# Side-chain swaps in a minibinder against a nucleoside phosphorylase

The target was pyrimidine/purine nucleoside phosphorylase from Shewanella amazonensis.

Target sequence: MKVLENVNVALKANVYFDGKVTSRAIYVGGQKQTIGVVLPGEYEFSTTQPEQMQVTSGSFEVLLPGESQWQTFAEGSTFNLDADVSFSIRATDVAEYLCSYL

Starting binder sequence: GKKRKLSKKDKKLLKEKIKRFDKKVREKEKAEERGEIVDATEIWKMQKELLKDYKKVPDKKAVERFKRYLRRALKNFLH

Here is the predicted structure of the unmutated complex.
Amino acid sequence: MKVLENVNVALKANVYFDGKVTSRAIYVGGQKQTIGVVLPGEYEFSTTQPEQMQVTSGSFEVLLPGESQWQTFAEGSTFNLDADVSFSIRATDVAEYLCSYL
Amino acid sequence: GKKRKLSKKDKKLLKEKIKRFDKKVREKEKAEERGEIVDATEIWKMQKELLKDYKKVPDKKAVERFKRYLRRALKNFLH
Repeated sequence: MKVLENVNVALKANVYFDGKVTSRAIYVGGQKQTIGVVLPGEYEFSTTQPEQMQVTSGSFEVLLPGESQWQTFAEGSTFNLDADVSFSIRATDVAEYLCSYL
Repeated sequence: GKKRKLSKKDKKLLKEKIKRFDKKVREKEKAEERGEIVDATEIWKMQKELLKDYKKVPDKKAVERFKRYLRRALKNFLH
């Protein structure tokens, strides 16, 4: 089990999509990241800055900006996003991520 | 410009969308300060529509100012 150490944690999470996605800010070495929990479903996320998404539990299918085919990202894999884009993710079981801002 | 120039009507509609977006962001921030659970899904939907609308704007500097505004406005509503 992977554990982040010496982390400041925001006490209030953001809730999206009628409760199906939650996201909590954390600060690792003063750098903001988020950890998210995604219930089964399909969702569209938007960015304001470059990011890396790391799958920390379960798996996601992802439709990256400008692409026409979904890709599967299993636990431990990553994908990157530019600022000011939208992308879609879907999960068949509960899946989780760590989002870092680049 | 040809039809990529924004009409006065289109500029007005875009300004109204920005006002509604800003109001919604502020409402969600106030609810959070009161200790309420906040769902920001509508804010992301509005962001996507605004970004789509701004693709039609020929003034590159205006687009960049808007993107900077979005980054500041949404700092507490990241996924």

All structures and outcomes here were computed by a prediction model, with nothing measured in a laboratory.

## The third helix, the tail and the central loop

The first mutant carried R71K, in the binder's third helix, where Arg71 lay against the target's Thr48 and Gln49. It came out behind in the prediction, so the starting design remained the reference, the best design so far. The mutant could not be placed reliably on the target, leaving the loss unexplained.

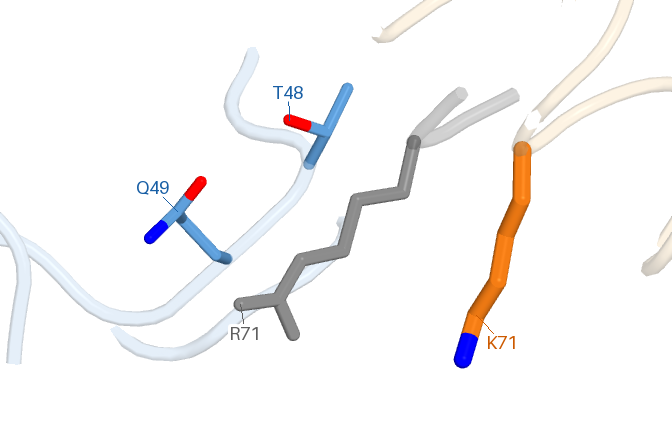
R71K beside target Thr48 and Gln49, with the old side chain gray, the new one orange and target residues blue. Here and below, any dashes link polar atoms that lie close in one sampled model; the discussion ignores those that don't recur across predictions.

E32W+G35N+F77N+L78Y altered two regions. Binder Glu32 touched target Lys12, which Gly35 only grazed. In the binder's tail, Phe77 and Leu78 made backbone hydrogen bonds to target Tyr16, and Leu78 also leaned on target Lys32 and Tyr101. The set was predicted to be severely damaging. No dependable binding arrangement emerged, and no single swap could be blamed.

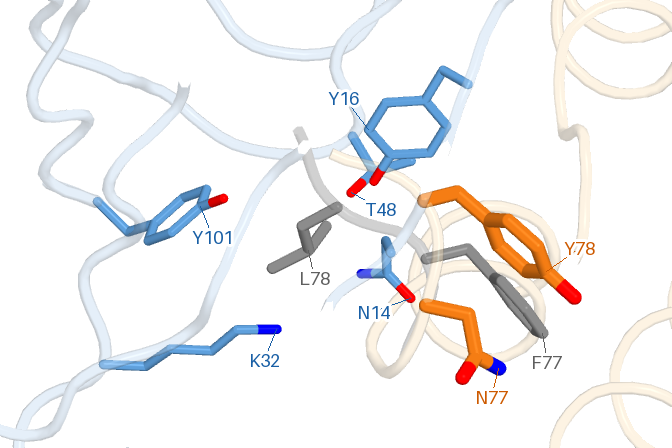
L78Y and F77N with target Asn14, Tyr16, Lys32, Thr48 and Tyr101.

Next came V38Y+K75W+L78M+H79M. Besides Leu78, it replaced Val38, whose backbone paired with that of target Val15, and Lys75, whose backbone bonded to target Lys32. The terminal His79 had rested on target Phe45, Glu51 and Phe87 amid a network of hydrogen bonds. This mutant was predicted to be deleterious. Trp75 reached target Tyr27, Met78 met target Gln49 and Met79 found target Met53, but Tyr38 lost the backbone pairing. The added packing may not have repaid the lost hydrogen bonds.

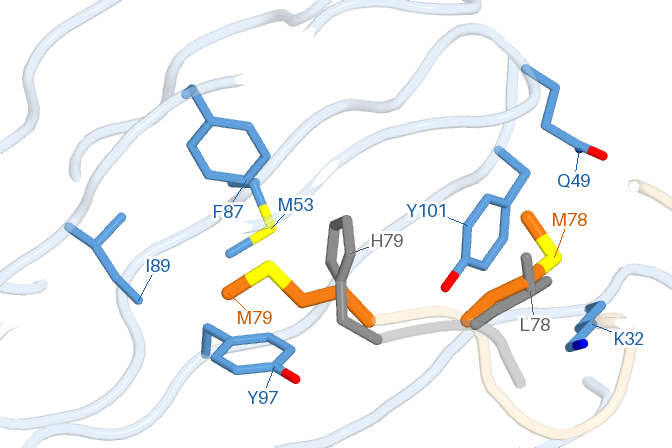
H79M and L78M among target residues including Gln49, Met53, Phe87 and Tyr101.

I37M lay in the binder's central loop, between the first two helices, where Ile37 rested on target Val15. It fell far behind the reference in the prediction. Its placement was uncertain, but isoleucine, which branches next to the backbone, may have steadied the loop against the target strand better than flexible methionine.

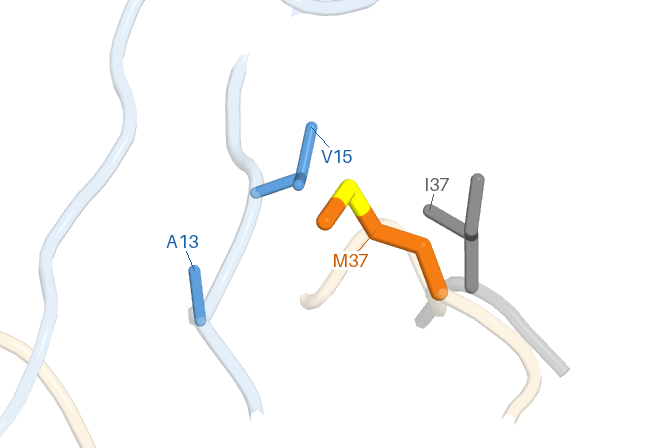
I37M next to target Ala13 and Val15.

## The aromatic patch

W44G removed a side chain from the binder's second helix that had contacted target Tyr16, Phe17 and Phe45. The swap was predicted to be highly deleterious, and no trustworthy complex resulted. Glycine offers no replacement for tryptophan's broad ring and tends to destabilize helices, so both packing and shape probably suffered.

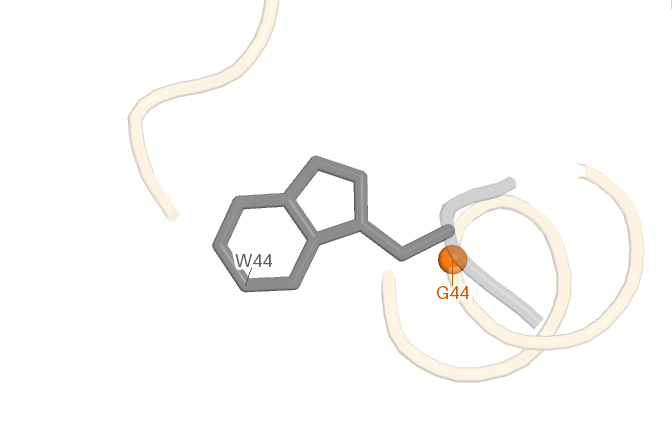
W44G with the old binder laid onto the new pose and no target residue close enough to draw.

H79P changed the binder's last residue, which had touched target Phe45 and Phe87 and hydrogen-bonded to target Ser23, Thr34, Ser46, Glu51 and Tyr97. It came out far ahead in the prediction and became the reference. Pro79 nestled against target Tyr16 and Phe45, with backbone bonds to target Thr34 and Tyr101. Binder Trp44 meanwhile traded target Phe17 and Phe45 for Ser46, Thr47 and Thr48. A compact, rigid, nonpolar ring plausibly suited this aromatic site better than histidine, whose hydrogen bonds come at the cost of shedding water.

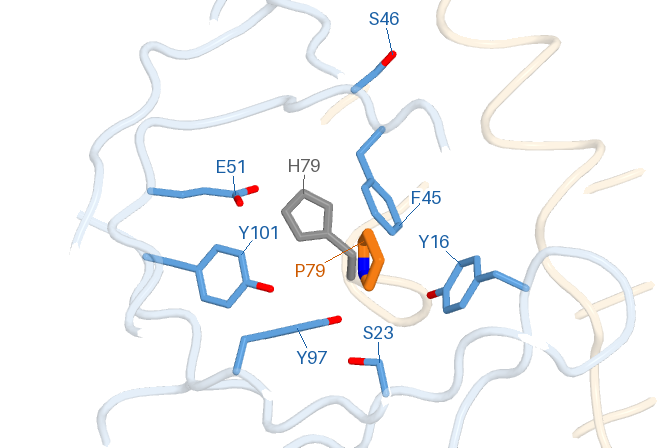
H79P among target residues including Tyr16, Phe45, Glu51 and Tyr101.

W44G was then made in the new reference, where Trp44 spanned target Tyr16 and Ser46 through Thr48. The prediction put it far behind, again without a reliable placement. The tryptophan thus seemed important with either set of neighbors.

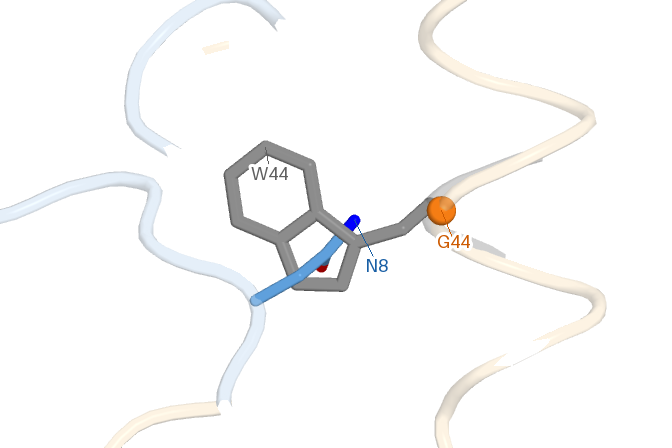
W44G with the old binder overlaid on the new pose, alongside target Asn8.

## The tail and its polar surroundings

In E36I+V38N+K75E+F77Y, the replaced Glu36 had only brushed target Lys12, while Val38, Lys75 and Phe77 had made backbone bonds to target Val15, Lys32 and Tyr16, respectively. The combination was predicted to be very damaging. The model was too uncertain to show why, although side-chain swaps can disturb backbone bonds by changing the shape a chain prefers.

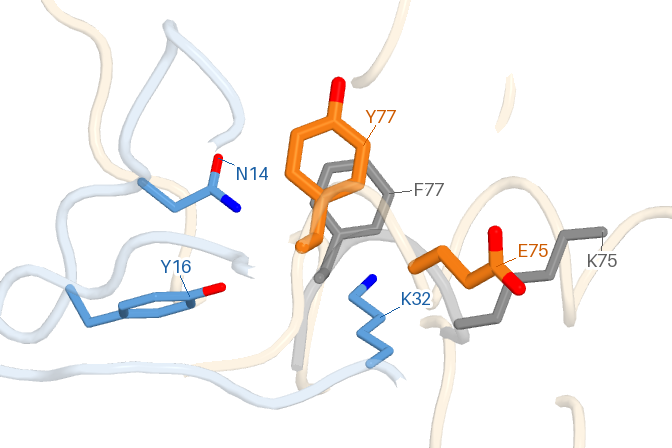
F77Y and K75E near target Asn14, Tyr16 and Lys32.

K45E+L78Q replaced Lys45, which had no lasting target contact, and Leu78, which lay on target Lys32 and Tyr101. The pair was predicted to be neutral and was not carried forward. Glu45 stayed clear of the target, while Gln78 still touched target Tyr101 and formed hydrogen bonds to target Lys32 and Gln49. These perhaps only offset the loss of leucine's packing on that lysine and of a backbone bond to target Ser23.

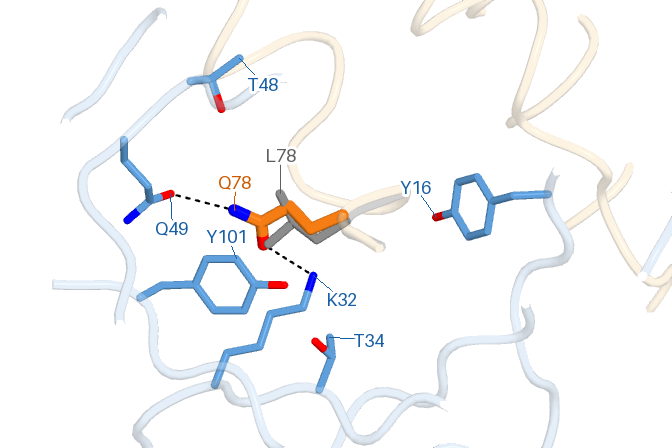
L78Q with target residues including Lys32, Gln49 and Tyr101.

L78Y alone put an aromatic ring in place of the same leucine, beside target Lys32 and Tyr101. It came out behind in the prediction. Tyr78 added hydrogen bonds to target Thr48 and Gln49, but its backbone let go of target Ser23, and binder Trp44 lost target Tyr16. The larger ring may have displaced its neighbors.

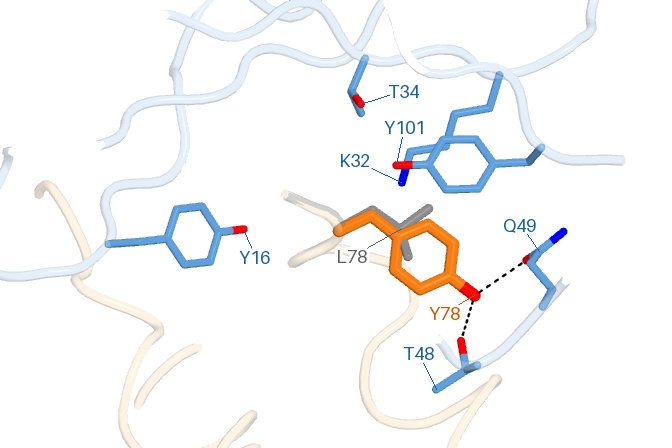
L78Y with target residues including Tyr16, Thr48, Gln49 and Tyr101.

E32R+K48R+R71K+L78Q followed. Binder Glu32 had skimmed target Lys12, Lys48 had formed a salt bridge with target Glu44, Arg71 had lain on target Thr48 and Gln49, and Leu78 on target Lys32 and Tyr101. The mutant was predicted to be beneficial, and all four swaps entered the reference. Arg32 hydrogen-bonded to target Asn14, Arg48 kept the salt bridge while adding a bond to target Ser46, Lys71 retained the old packing, and Gln78 again bonded to target Lys32 and Gln49. Since R71K had trailed alone and L78Q had belonged to a neutral pair, the new arginines were plausible contributors, but neither was isolated.

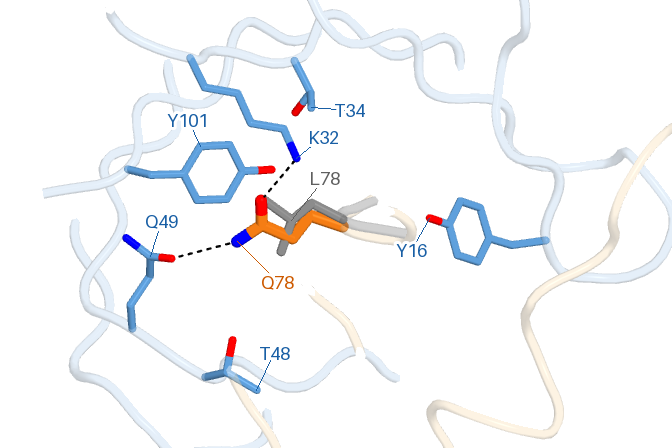
L78Q amid target Tyr16, Lys32, Thr34, Thr48, Gln49 and Tyr101.

## The second helix and its neighbors

Q47H+L51R changed the binder's second helix, where Gln47 hydrogen-bonded to target Ser46 and Leu51 touched target Asp84. The pair was predicted to be damaging. His47 met target Thr48 without keeping that hydrogen bond, and Arg51 bonded to target Ser86 and the Asp84 backbone. Binder Asp39 and Trp44 lost contacts, suggesting that the new bonds came at the expense of fit elsewhere.

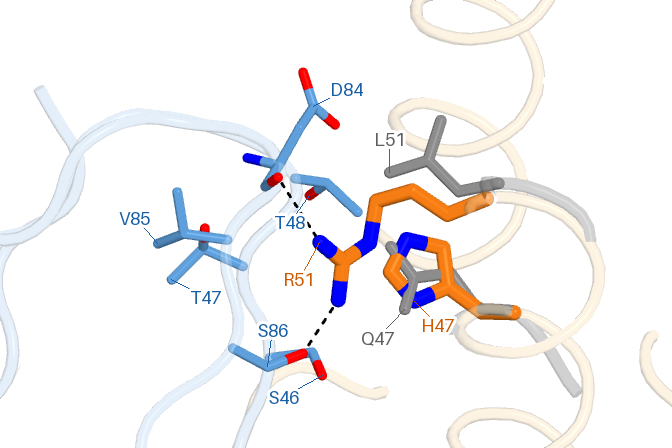
L51R and Q47H facing target Ser46 through Thr48 and Asp84 through Ser86.

A40V+Q47A+K67N+L70H replaced Ala40, which paired with the backbone of target Val15 and touched target Tyr16, along with Gln47 at target Ser46, Lys67 at target Asp84 and Leu70 at the edge of target Thr48. It trailed the reference in the prediction. Val40 kept alanine's contacts, Asn67 bonded to target Asp84 and His70 settled on target Thr48. However, Ala47 made no stable contact and binder Ile37 left target Val15, losses that may have outweighed the gains.

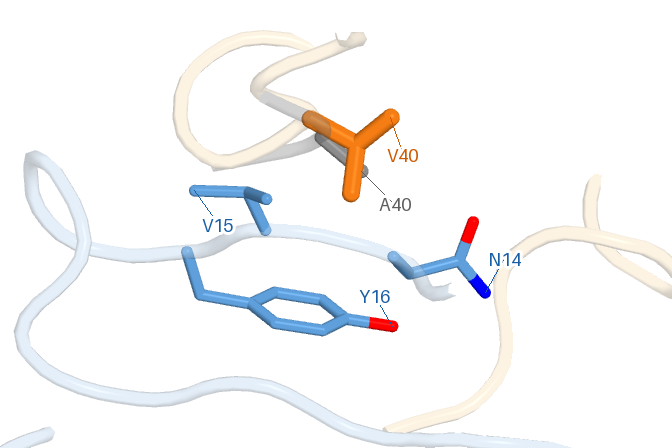
A40V beside target Asn14, Val15 and Tyr16.

I37T+R48I+F66L+N76D involved Ile37 on target Val15, Arg48 on target Glu44 and Ser46, Phe66, which lacked a consistent contact, and Asn76, whose backbone bonded to target Asn14. It was predicted to be strongly deleterious. Asp76 kept its bond and Leu66 remained uninvolved, but Thr37 hardly reached the target, and Ile48 packed without a salt bridge. Losing nonpolar contact and a charge pair together was a likely cause.

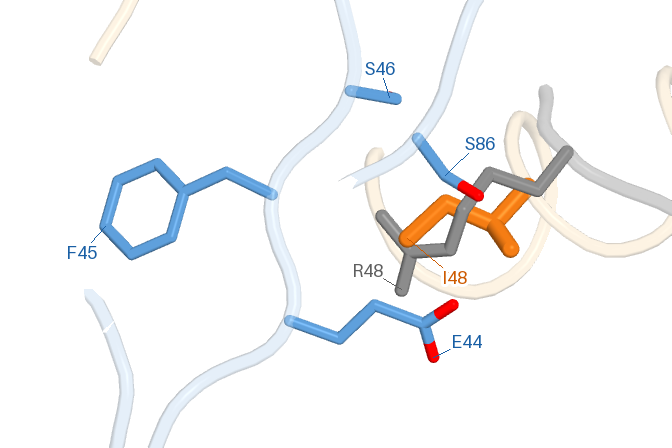
R48I near target Glu44, Phe45, Ser46 and Ser86.

L6E+Q47H replaced Leu6, in the binder's first helix and without a regular target partner, and Gln47, which bonded to target Ser46. The pair was predicted to be advantageous and became the reference. His47 this time kept that bond while packing against target Ser46 and Thr48, and binder Arg48 and Leu51 extended to target Phe45 and Val85, respectively. A ring able to both pack and hydrogen-bond may have suited this spot when Leu51 was retained. Glu6 made no lasting contact, though an indirect contribution could not be excluded.

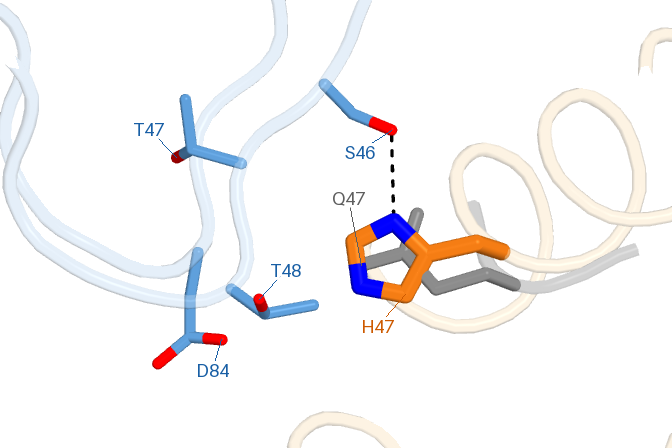
Q47H with target Ser46, Thr47, Thr48 and Asp84.

V38F+L51S+K67N+K71T altered Val38, backbone partner of target Val15, together with Leu51 and Lys67 around target Asp84 and Lys71 on target Thr48 and Gln49. It came out far behind in the prediction. Phe38 leaned on target Asn14 without the backbone pairing, Ser51 lost contact, Asn67 scarcely reached the target, and Thr71 held only target Thr48. The loop and helices probably loosened their hold together.

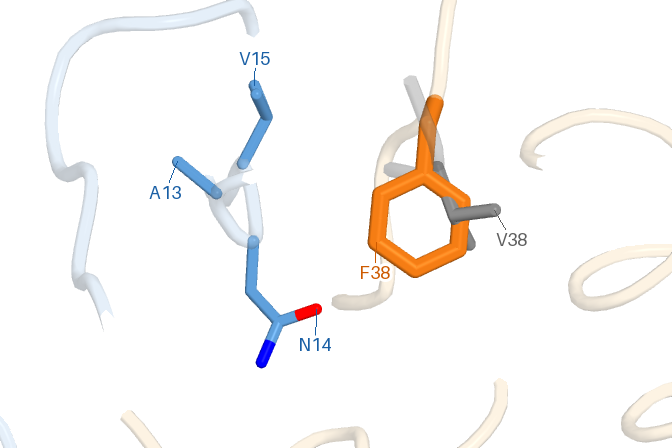
V38F alongside target Ala13, Asn14 and Val15.

## The whole interface

The best design carried L6E+E32R+Q47H+K48R+R71K+L78Q+H79P. It came out far ahead of the start in the prediction, with a confidently modelled interface.

Its sequence: GKKRKESKKDKKLLKEKIKRFDKKVREKEKARERGEIVDATEIWKMHRELLKDYKKVPDKKAVERFKRYLKRALKNFQP

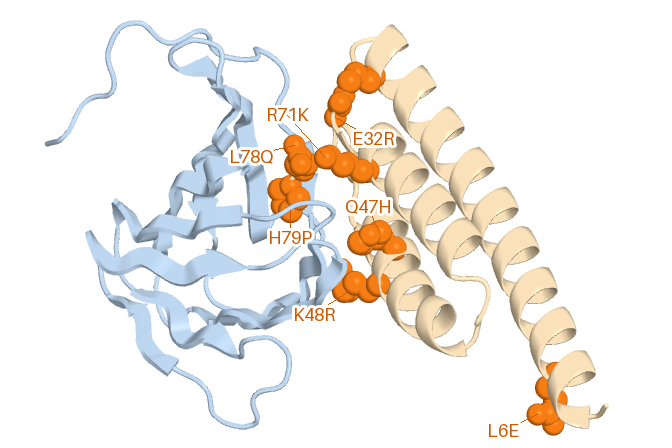
The final complex, with the target pale blue, the binder pale orange and side chains that differ from the start as orange spheres.

The predictions favored a binder whose central loop paired with the backbone of target Val15 through Val38 and Ala40, with branched, nonpolar Ile37 alongside. Around target Tyr16, they favored the large aromatic Trp44 and a compact terminal Pro79, the only swap shown to help on its own.

Around that core, the preferred binder offered a hydrogen-bonding ring, His47, to target Ser46, a positive Arg48 to target Glu44 and a nonpolar Leu51 to target Asp84 and Val85. Its long, polar Arg32 reached target Asn14, and its Gln78 reached target Lys32 and Gln49. These preferences were less certain, because they came from combined swaps.

The predictions argued against glycine at binder position 44, methionine at 37 and tyrosine at 78, and against every combination that replaced Val38 or Leu51. New hydrogen bonds alone were a poor guide, since several mutants gained them, lost established contacts elsewhere and came out behind.